# A helical minibinder against a putative pre-16S rRNA nuclease

The binder covered a surface of the putative pre-16S rRNA nuclease from Synergistales where a phenylalanine-bearing loop and a short strand lie beside helices offering both aliphatic and charged side chains. The 63-residue minibinder met this surface with two helices joined by a loop. Every structure and binding effect described here was computed, not measured.

Target sequence: MTEGRVLALDLGTVRVGVALSDPTRRFAQPLDVLPAQENWIQRVRELVVTHQVTLVLVGLPTRTDGTAGPEVERVRGWTEELRQGIPQVPIQFYDERFTTRIAQQALLAGDVSRKGRKQRVDKVAAAVLLQGFLDGGCTGGRSS

Starting binder sequence: QSQRERDREEKRRFKERYLQRLIKFALEAEDEEELDEKLREFVRQAHEQYARLEEEIRRRRAQ

Co-folded model of the target and the binder:
């Protein structure tokens, strides 16, 4: 039930931040940053096989007021393309509004970083997002 | 009962410190190679330390 690694993706127009959990789904670690303009779906497919990933998590950048702007629709569209490339692995969204306060502060701080730090922030941001999912019991962060 | 709640809190604080340190490394590293080097060792040590914490909690409950 809780076995198997989770691969988390922070999808962007320039970069895809990647994080990976351990097999027991207790710790998230930053793994990589993929160029969005290359065949990042093929790279994800390779990571799924290499690490025996059993769940892919995709962050949804819902705004803090609950509205979904065009960035959410882009993420949904990219995720549909990804689903076609990895049909054997379920994909689950995680609403970024439901991250911990510490994770939210990190994401905002990363936003103020200039060039040169954004790539490093992207994969750590993916790890922070994934860790929130794991600590919430792998439920997608919904409170209901 | 009360000890079980303290044990859960201890685990939670460990994970909170882990996240804070991940974020600190990302903000302070000068490049990706420095970040990867620091994260590799930090993540390895965090797994070991958490395993020891869980073993300690298990031993307390066996008393």
């Amino acid at each position: 039930m809780t076995e198997g690694r989770v691969l988390a993706l922070d999808l962007g127009t320039v970069r895809v931040g990647v994080a990976l959990s351990d097999p027991t789904r207790r710790f998230a670690q930053p793994l990589d940053v993929l160029p969005a303009q290359e065949n990042w779906i093929q790279r994800v497919r390779e990571l799924v096989v290499t690490h025996q990933v059993t769940l892919v998590l995709v962050g949804l950048p819902t705004r803090t007021d609950g509205t979904a702007g065009p960035e959410v629709e882009r993420v949904r569209g990219w995720t549909e393309e990804l689903r076609q490339g990895i049909p054997q692995v379920p994909i689950q969204f995680y609403d970024e509004r439901f991250t911990t306060r510490i994770a939210q502060q990190a994401l905002l701080a990363g936003d103020v970083s200039r060039k040169g730090r954004k790539q490093r922030v992207d994969k750590v941001a993916a790890a922070v997002l994934l860790q929130g999912f794991l600590d919430g019991g792998c439920t997608g962060g919904r409170s209901s | 009962q009360s000890q079980r709640e303290r044990d859960r809190e201890e685990k939670r604080r460990f994970k909170e410190r882990y996240l804070q340190r991940l974020i600190k490394f990302a903000l302070e590293a000068e490049d990706e190679e420095e970040l990867d080097e620091k994260l590799r060792e930090f993540v390895r040590q965090a797994h070991e330390q958490y395993a020891r914490l869980e073993e300690e909690i298990r031993r307390r409950r066996a008393q």

Each mutant was made from, and compared with, the working design, meaning the best binder up to that point. Swaps always refer to the binder, and target residues are labelled as such.

## The two helix faces and their connecting loop

When D31S, V43T, A46I and R52A were introduced, the predicted complex was about as tight as before. T43 kept valine's contact with target Q29, and I46 rested on target F27, which alanine had only grazed. Position 31 stayed marginal and position 52 stayed off the interface. The swaps were not retained.

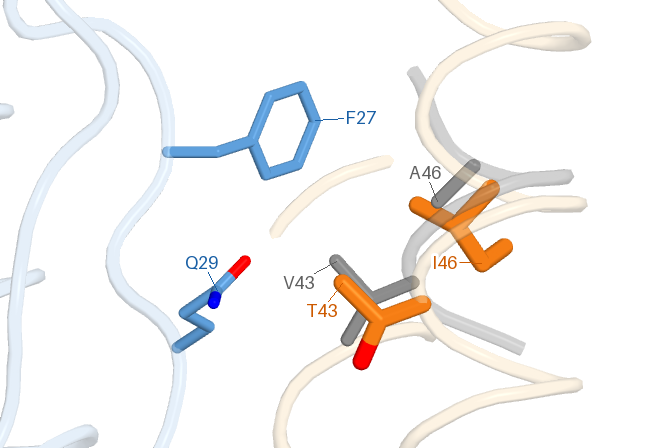
V43T and A46I beside target F27 and Q29, with old side chains gray, new ones orange and target residues blue. These views use one predicted model apiece and draw its polar contacts as dashes; the discussion ignores those that don't recur across predictions.

In the calculations, F14L, I23W, A26Q and E30D appeared to compromise binding severely. F14, I23 and A26 had lain against target F27, A106 and V124, respectively, while E30 skimmed target R120. The mutant could not be placed reliably. Crowding by the larger residues at 23 and 26 was a plausible cause, although neither swap was tested alone.

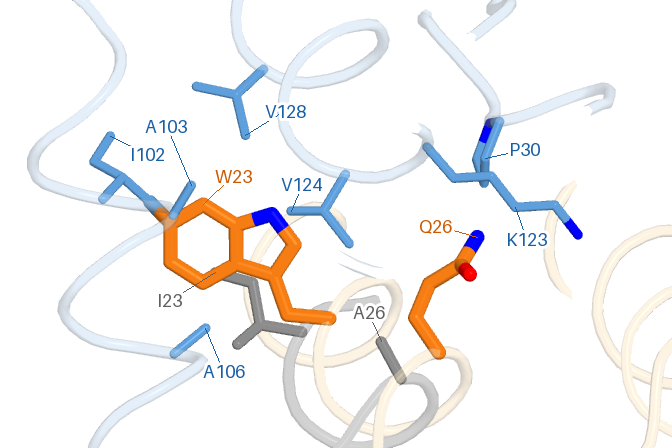
I23W and A26Q among target residues including A106 and V124.

For E30Y with Y50R, the computed binding verdict was strongly unfavorable. No dependable bound arrangement emerged. E30 had been peripheral, whereas Y50 had packed against target F27, so replacing that aromatic ring with a charged chain may have contributed.

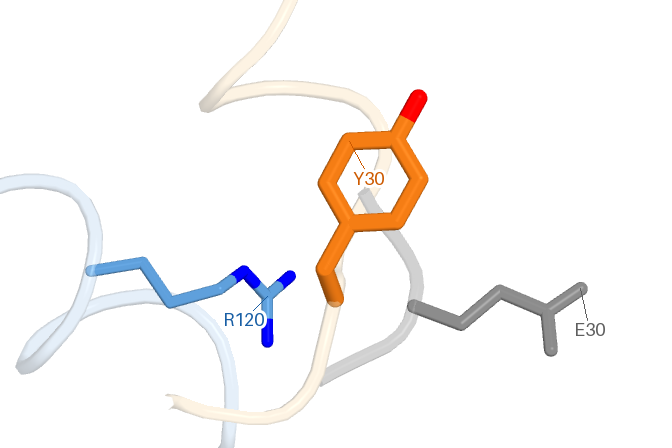
E30Y near target R120, with the mutant laid onto the earlier design's pose.

Carrying L19Q and D36S, the binder was predicted to interact far more weakly than the working design, and its position became uncertain. L19 had contacted target V128 and Q131, and D36 had formed a salt bridge with target K123. The mutant probably sacrificed both nonpolar packing and charge pairing.

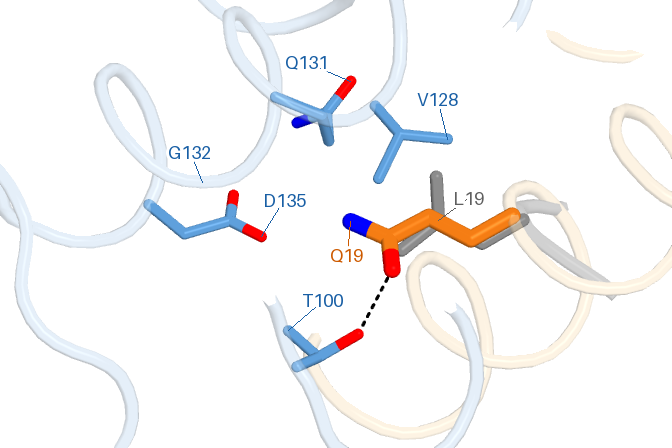
L19Q with nearby target residues including V128 and Q131.

Against the working design, the L19H, Q20M, D36Q and E54Y mutant was modelled as a far weaker binder, with no trustworthy placement. Q20 had touched target I102. The other swaps again made position 19 polar and removed the acids paired with target K123 and R26, any of which could have mattered.

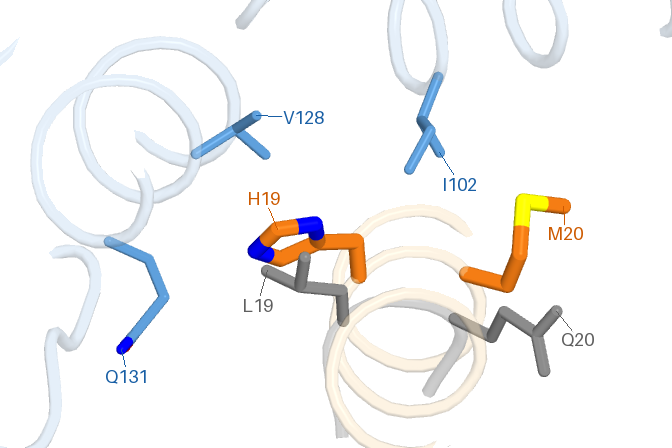
L19H and Q20M beside target I102, V128 and Q131.

With F14Y and L27I introduced, predicted binding was essentially unchanged. Y14 preserved the aromatic contact with target F27. I27 settled against target A109, where leucine had only brushed target A109 and R117, and Y50 and E54 gained packing against target R26. These added contacts brought no evident benefit, and the starting sequence remained the working design.

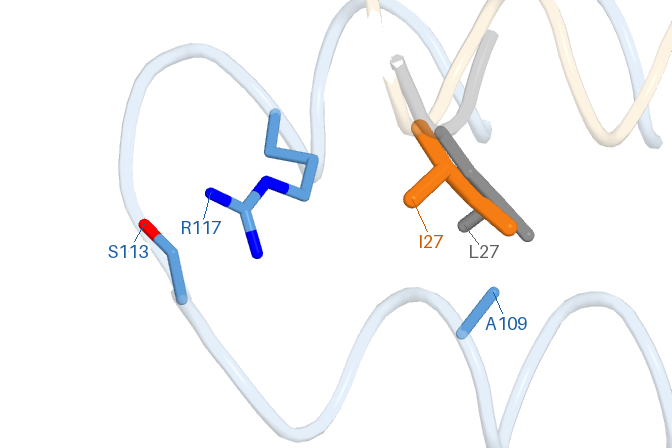
L27I near target A109, S113 and R117.

## Helix 1 beside the target strand

Y18W with L22A appeared to impair modelled binding greatly. Y18 had packed against target F27 and hydrogen-bonded to the backbone of target A28, while L22 covered target P30. The mutant's geometry was unresolved, but tryptophan lacks tyrosine's hydroxyl, and alanine may have left a hollow.

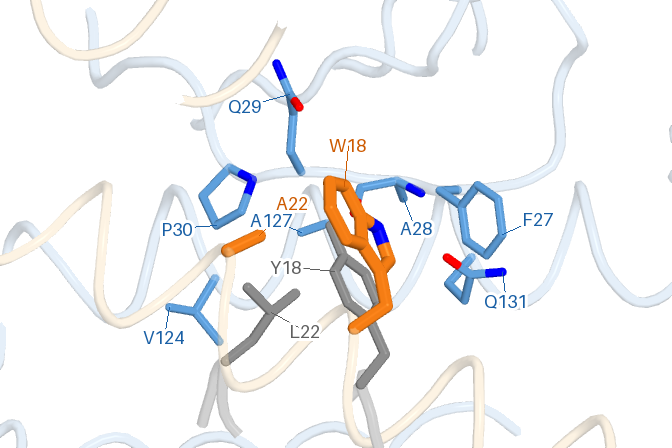
Y18W and L22A with target residues including F27, A28 and P30.

The predicted verdict on L19I with L22A was also strongly unfavorable, and no binding mode could be assigned with confidence. The leucines had contacted target V128, Q131 and P30. Recurrence of L22A cast suspicion on that truncation, although isoleucine's different branching at 19 could also have fitted poorly.

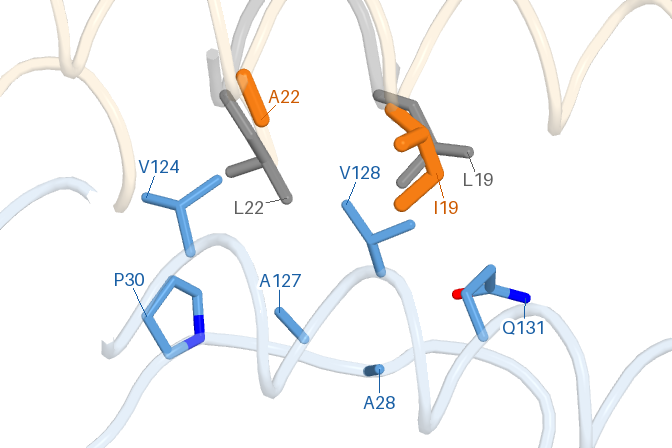
L19I and L22A with target residues including P30, V128 and Q131.

## The surface around target R120 and K123

Carrying Q20M and E32M, the binder formed a stronger predicted interaction, and this mutant became the working design. Position 20 shifted from target I102 to Q105. M32 lay along target Q119 as well as R120, which glutamate had already contacted, suggesting that a flexible nonpolar chain suited the hydrocarbon portions of these polar residues. Elsewhere, K15 reached target Q131 and L22 reached target V124, while F14 left target F27. Neither swap could be credited separately.

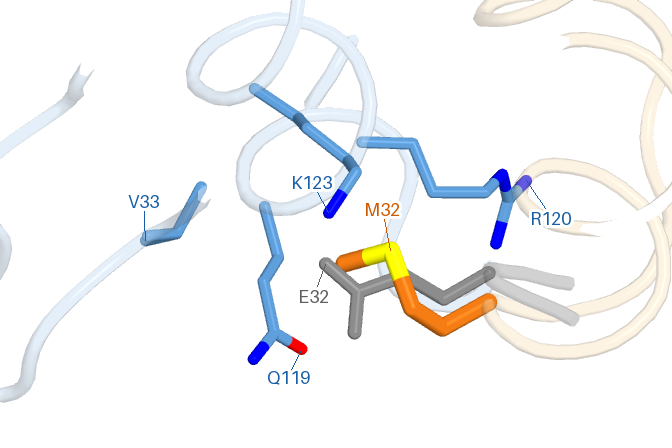
E32M beside target V33, Q119, R120 and K123.

Relative to that working design, L35F with A46V gave stronger computed binding, and both swaps were carried forward. Leucine had contacted only target R120, whereas F35 spanned target P30, R120, K123 and V124, apparently filling space between strand and helix. V46 made firmer contact with target F27 than alanine had. F14 and K15 also packed against that ring and Y18 against target A28, although K15 lost target Q131 and A26 lost target V124.

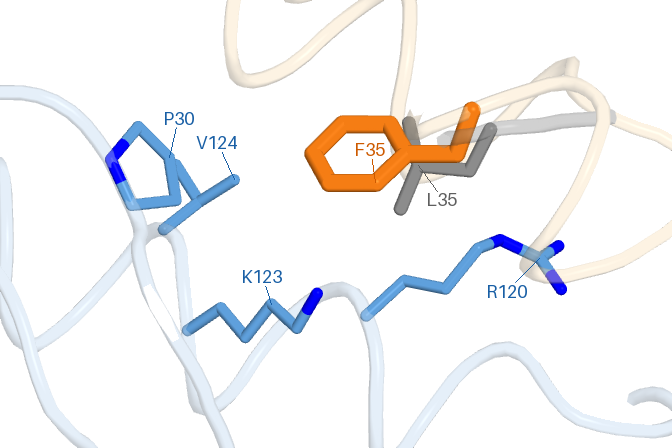
L35F among target P30, R120, K123 and V124.

When M20V and M32Y were introduced, the predicted complex was far weaker. M20, by then resting on target I102 and A106, gave way to a valine that scarcely reached the former. Y32 kept methionine's contacts with target Q119, R120 and K123 and added a hydrogen bond to that lysine. Lost reach at 20 or lost flexibility at 32 may have outweighed the new bond.

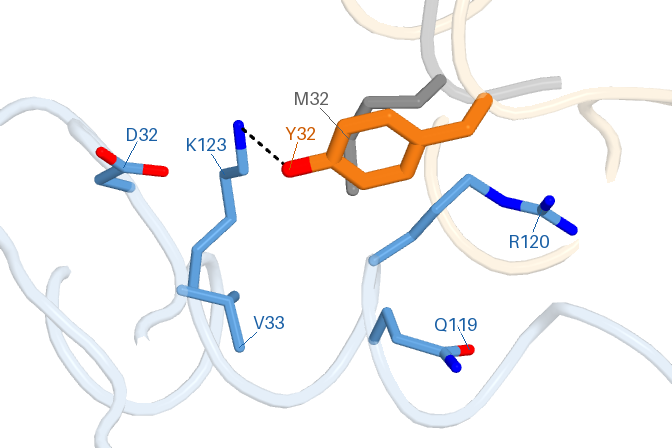
M32Y with target residues including Q119, R120 and K123.

## The target strand and neighboring helices

In the models, Y18F with A29E appeared to weaken binding sharply. F18 retained neither tyrosine's hydrogen bond to target A28 nor its packing, suggesting that the hydroxyl had held the ring in place. E29 kept the backbone hydrogen bond to target R120 but lost alanine's packing there. M32 and F35 also shed contacts, while I23 and A26 gained some.

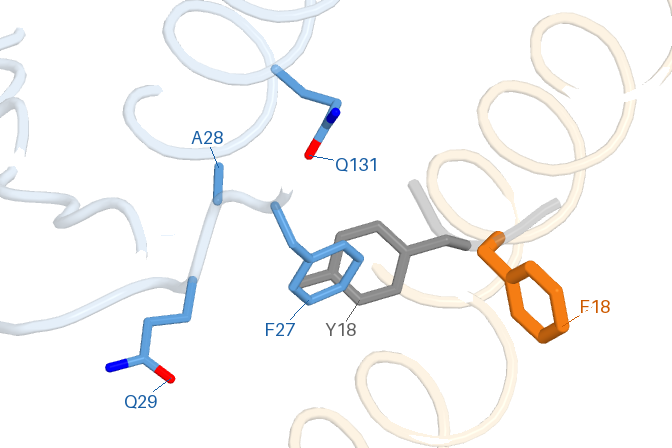
Y18F beside target F27, A28, Q29 and Q131.

For E16K with V43A, the computed verdict was unfavorable, though less severely so. Position 16 lost its glancing contact with target I102, and A43 still touched target Q29. These local changes explained little, but Y18, L19 and M20 each lost a contact while I23 gained one, hinting at a shift of helix 1.

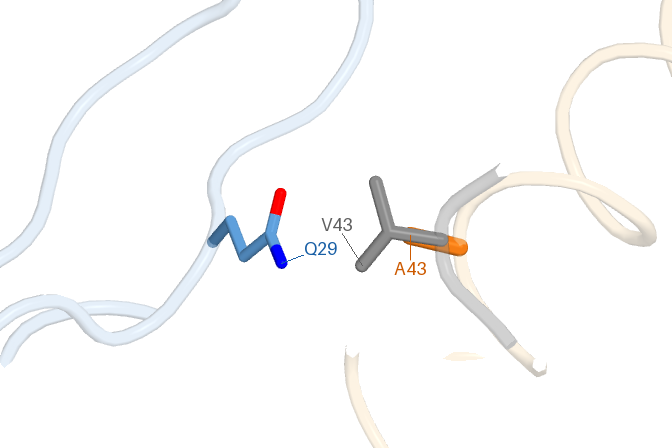
V43A beside target Q29.

Carrying I23V, F25L, L39V and R40A, the binder was predicted to bind more strongly and became the working design. V23 kept only target A106 from isoleucine's contacts with target A103, A106 and L107. V39 remained on target P30, and positions 25 and 40 had no persistent target contact before or after. The contacts did not explain the gain.

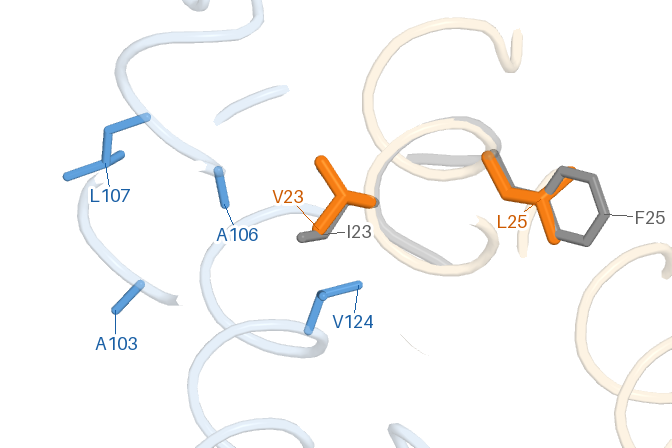
I23V and F25L shown with target A103, A106, L107 and V124.

## The loop bearing target R26 and F27

Compared with the working design, D36E with Y50I gave far weaker predicted binding. E36 preserved the salt bridge to target K123, but I50 touched only target F27, where tyrosine had also covered target R26. A26 regained target V124, yet K15 lost its hydrogen bond to target R26, H47 left target D22 and F35 left target P30, suggesting a broader loosening.

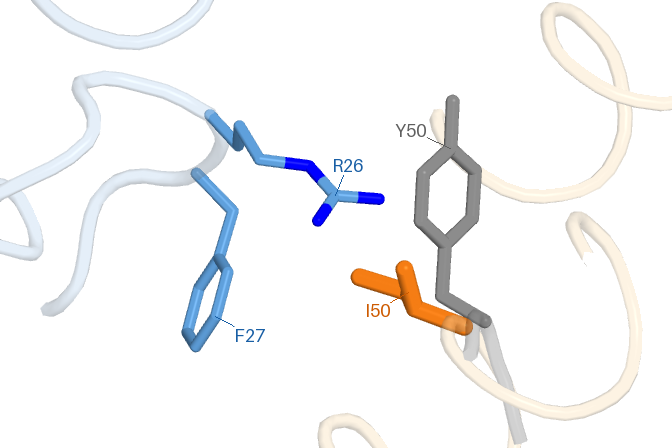
Y50I beside target R26 and F27.

When K15N and H47N were introduced, the modelled complex was much weaker. K15 had hydrogen-bonded to the backbone of target R26, packed against target F27 and formed a salt bridge with target D135. N15 instead touched target Q131 and hydrogen-bonded to target D135, presumably being too short to span the same gap. N47 largely lost histidine's contacts with target D22 and F27, and F35 again left target P30.

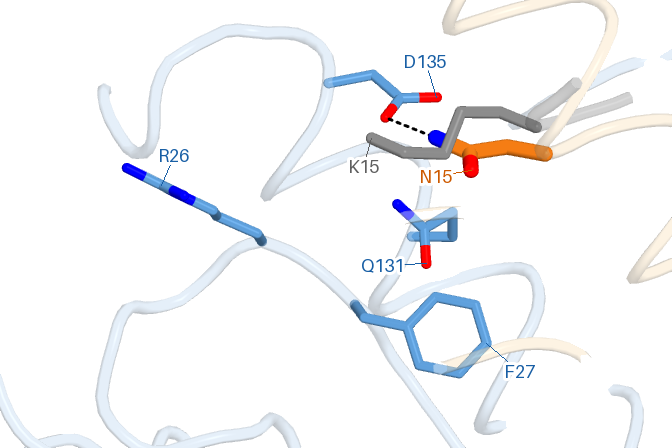
K15N among target R26, F27, Q131 and D135.

Together, F14I, A29T, V46T and E54P appeared to compromise computed binding severely. I14 lost target F27, although T46 still touched it. T29 kept only the backbone hydrogen bond to target R120, and E30 gained one. P54 gave up the salt bridge to target R26 and may also have disturbed helix 2. F35 and H47 lost target P30 and D22, respectively.

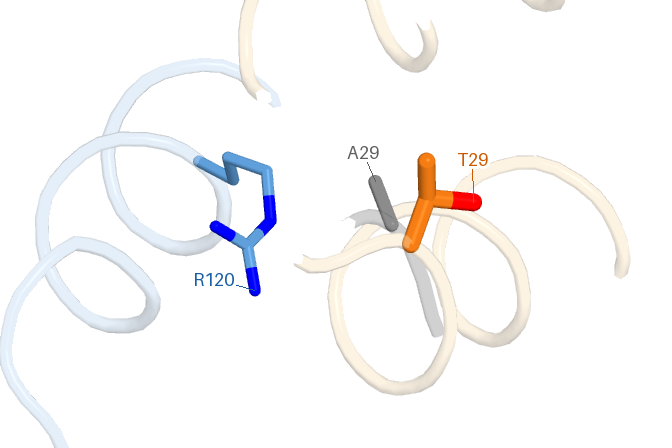
A29T beside target R120.

## The interface as a whole

The best design carried Q20M, I23V, F25L, E32M, L35F, L39V, R40A and A46V, and its predicted binding was far better than that of the start.

Final binder sequence: QSQRERDREEKRRFKERYLMRLVKLALEAEDMEEFDEKVAEFVRQVHEQYARLEEEIRRRRAQ

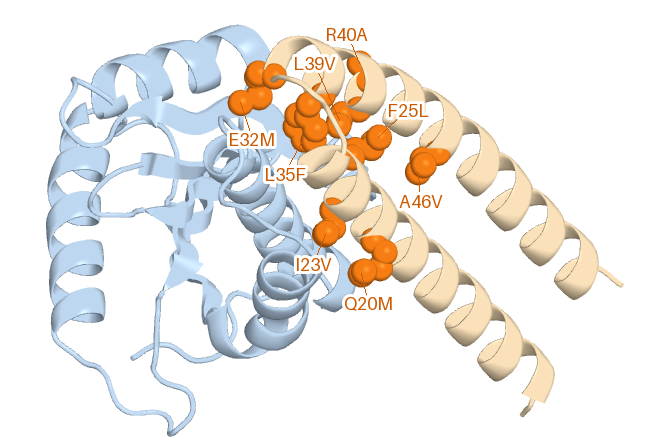
The final complex, with the target pale blue, the binder pale orange and side chains that differ from the start as orange spheres.

The predictions favored enclosing target F27 with aromatic and nonpolar surfaces from binder F14, Y18, V46, H47 and Y50. In the center, they favored leucines at 19 and 22, compact aliphatic residues at 23 and 39, and a phenylalanine at 35 bridging target P30 and V124. Near target R120, the preferred combination was methionine at 32 with alanines at 26 and 29. Polar anchoring came from the hydrogen bond of Y18 to the target backbone and from K15, D36 and E54, paired with target D135, K123 and R26, respectively.

Because the swaps came in groups, these preferences remained inferences. The predictions disfavored mutants that replaced L19, truncated L22, enlarged A26 or A29, exchanged the tyrosines at 18 or 50, or removed the charged anchors. An extra contact or hydrogen bond was not in itself a sign of stronger predicted binding.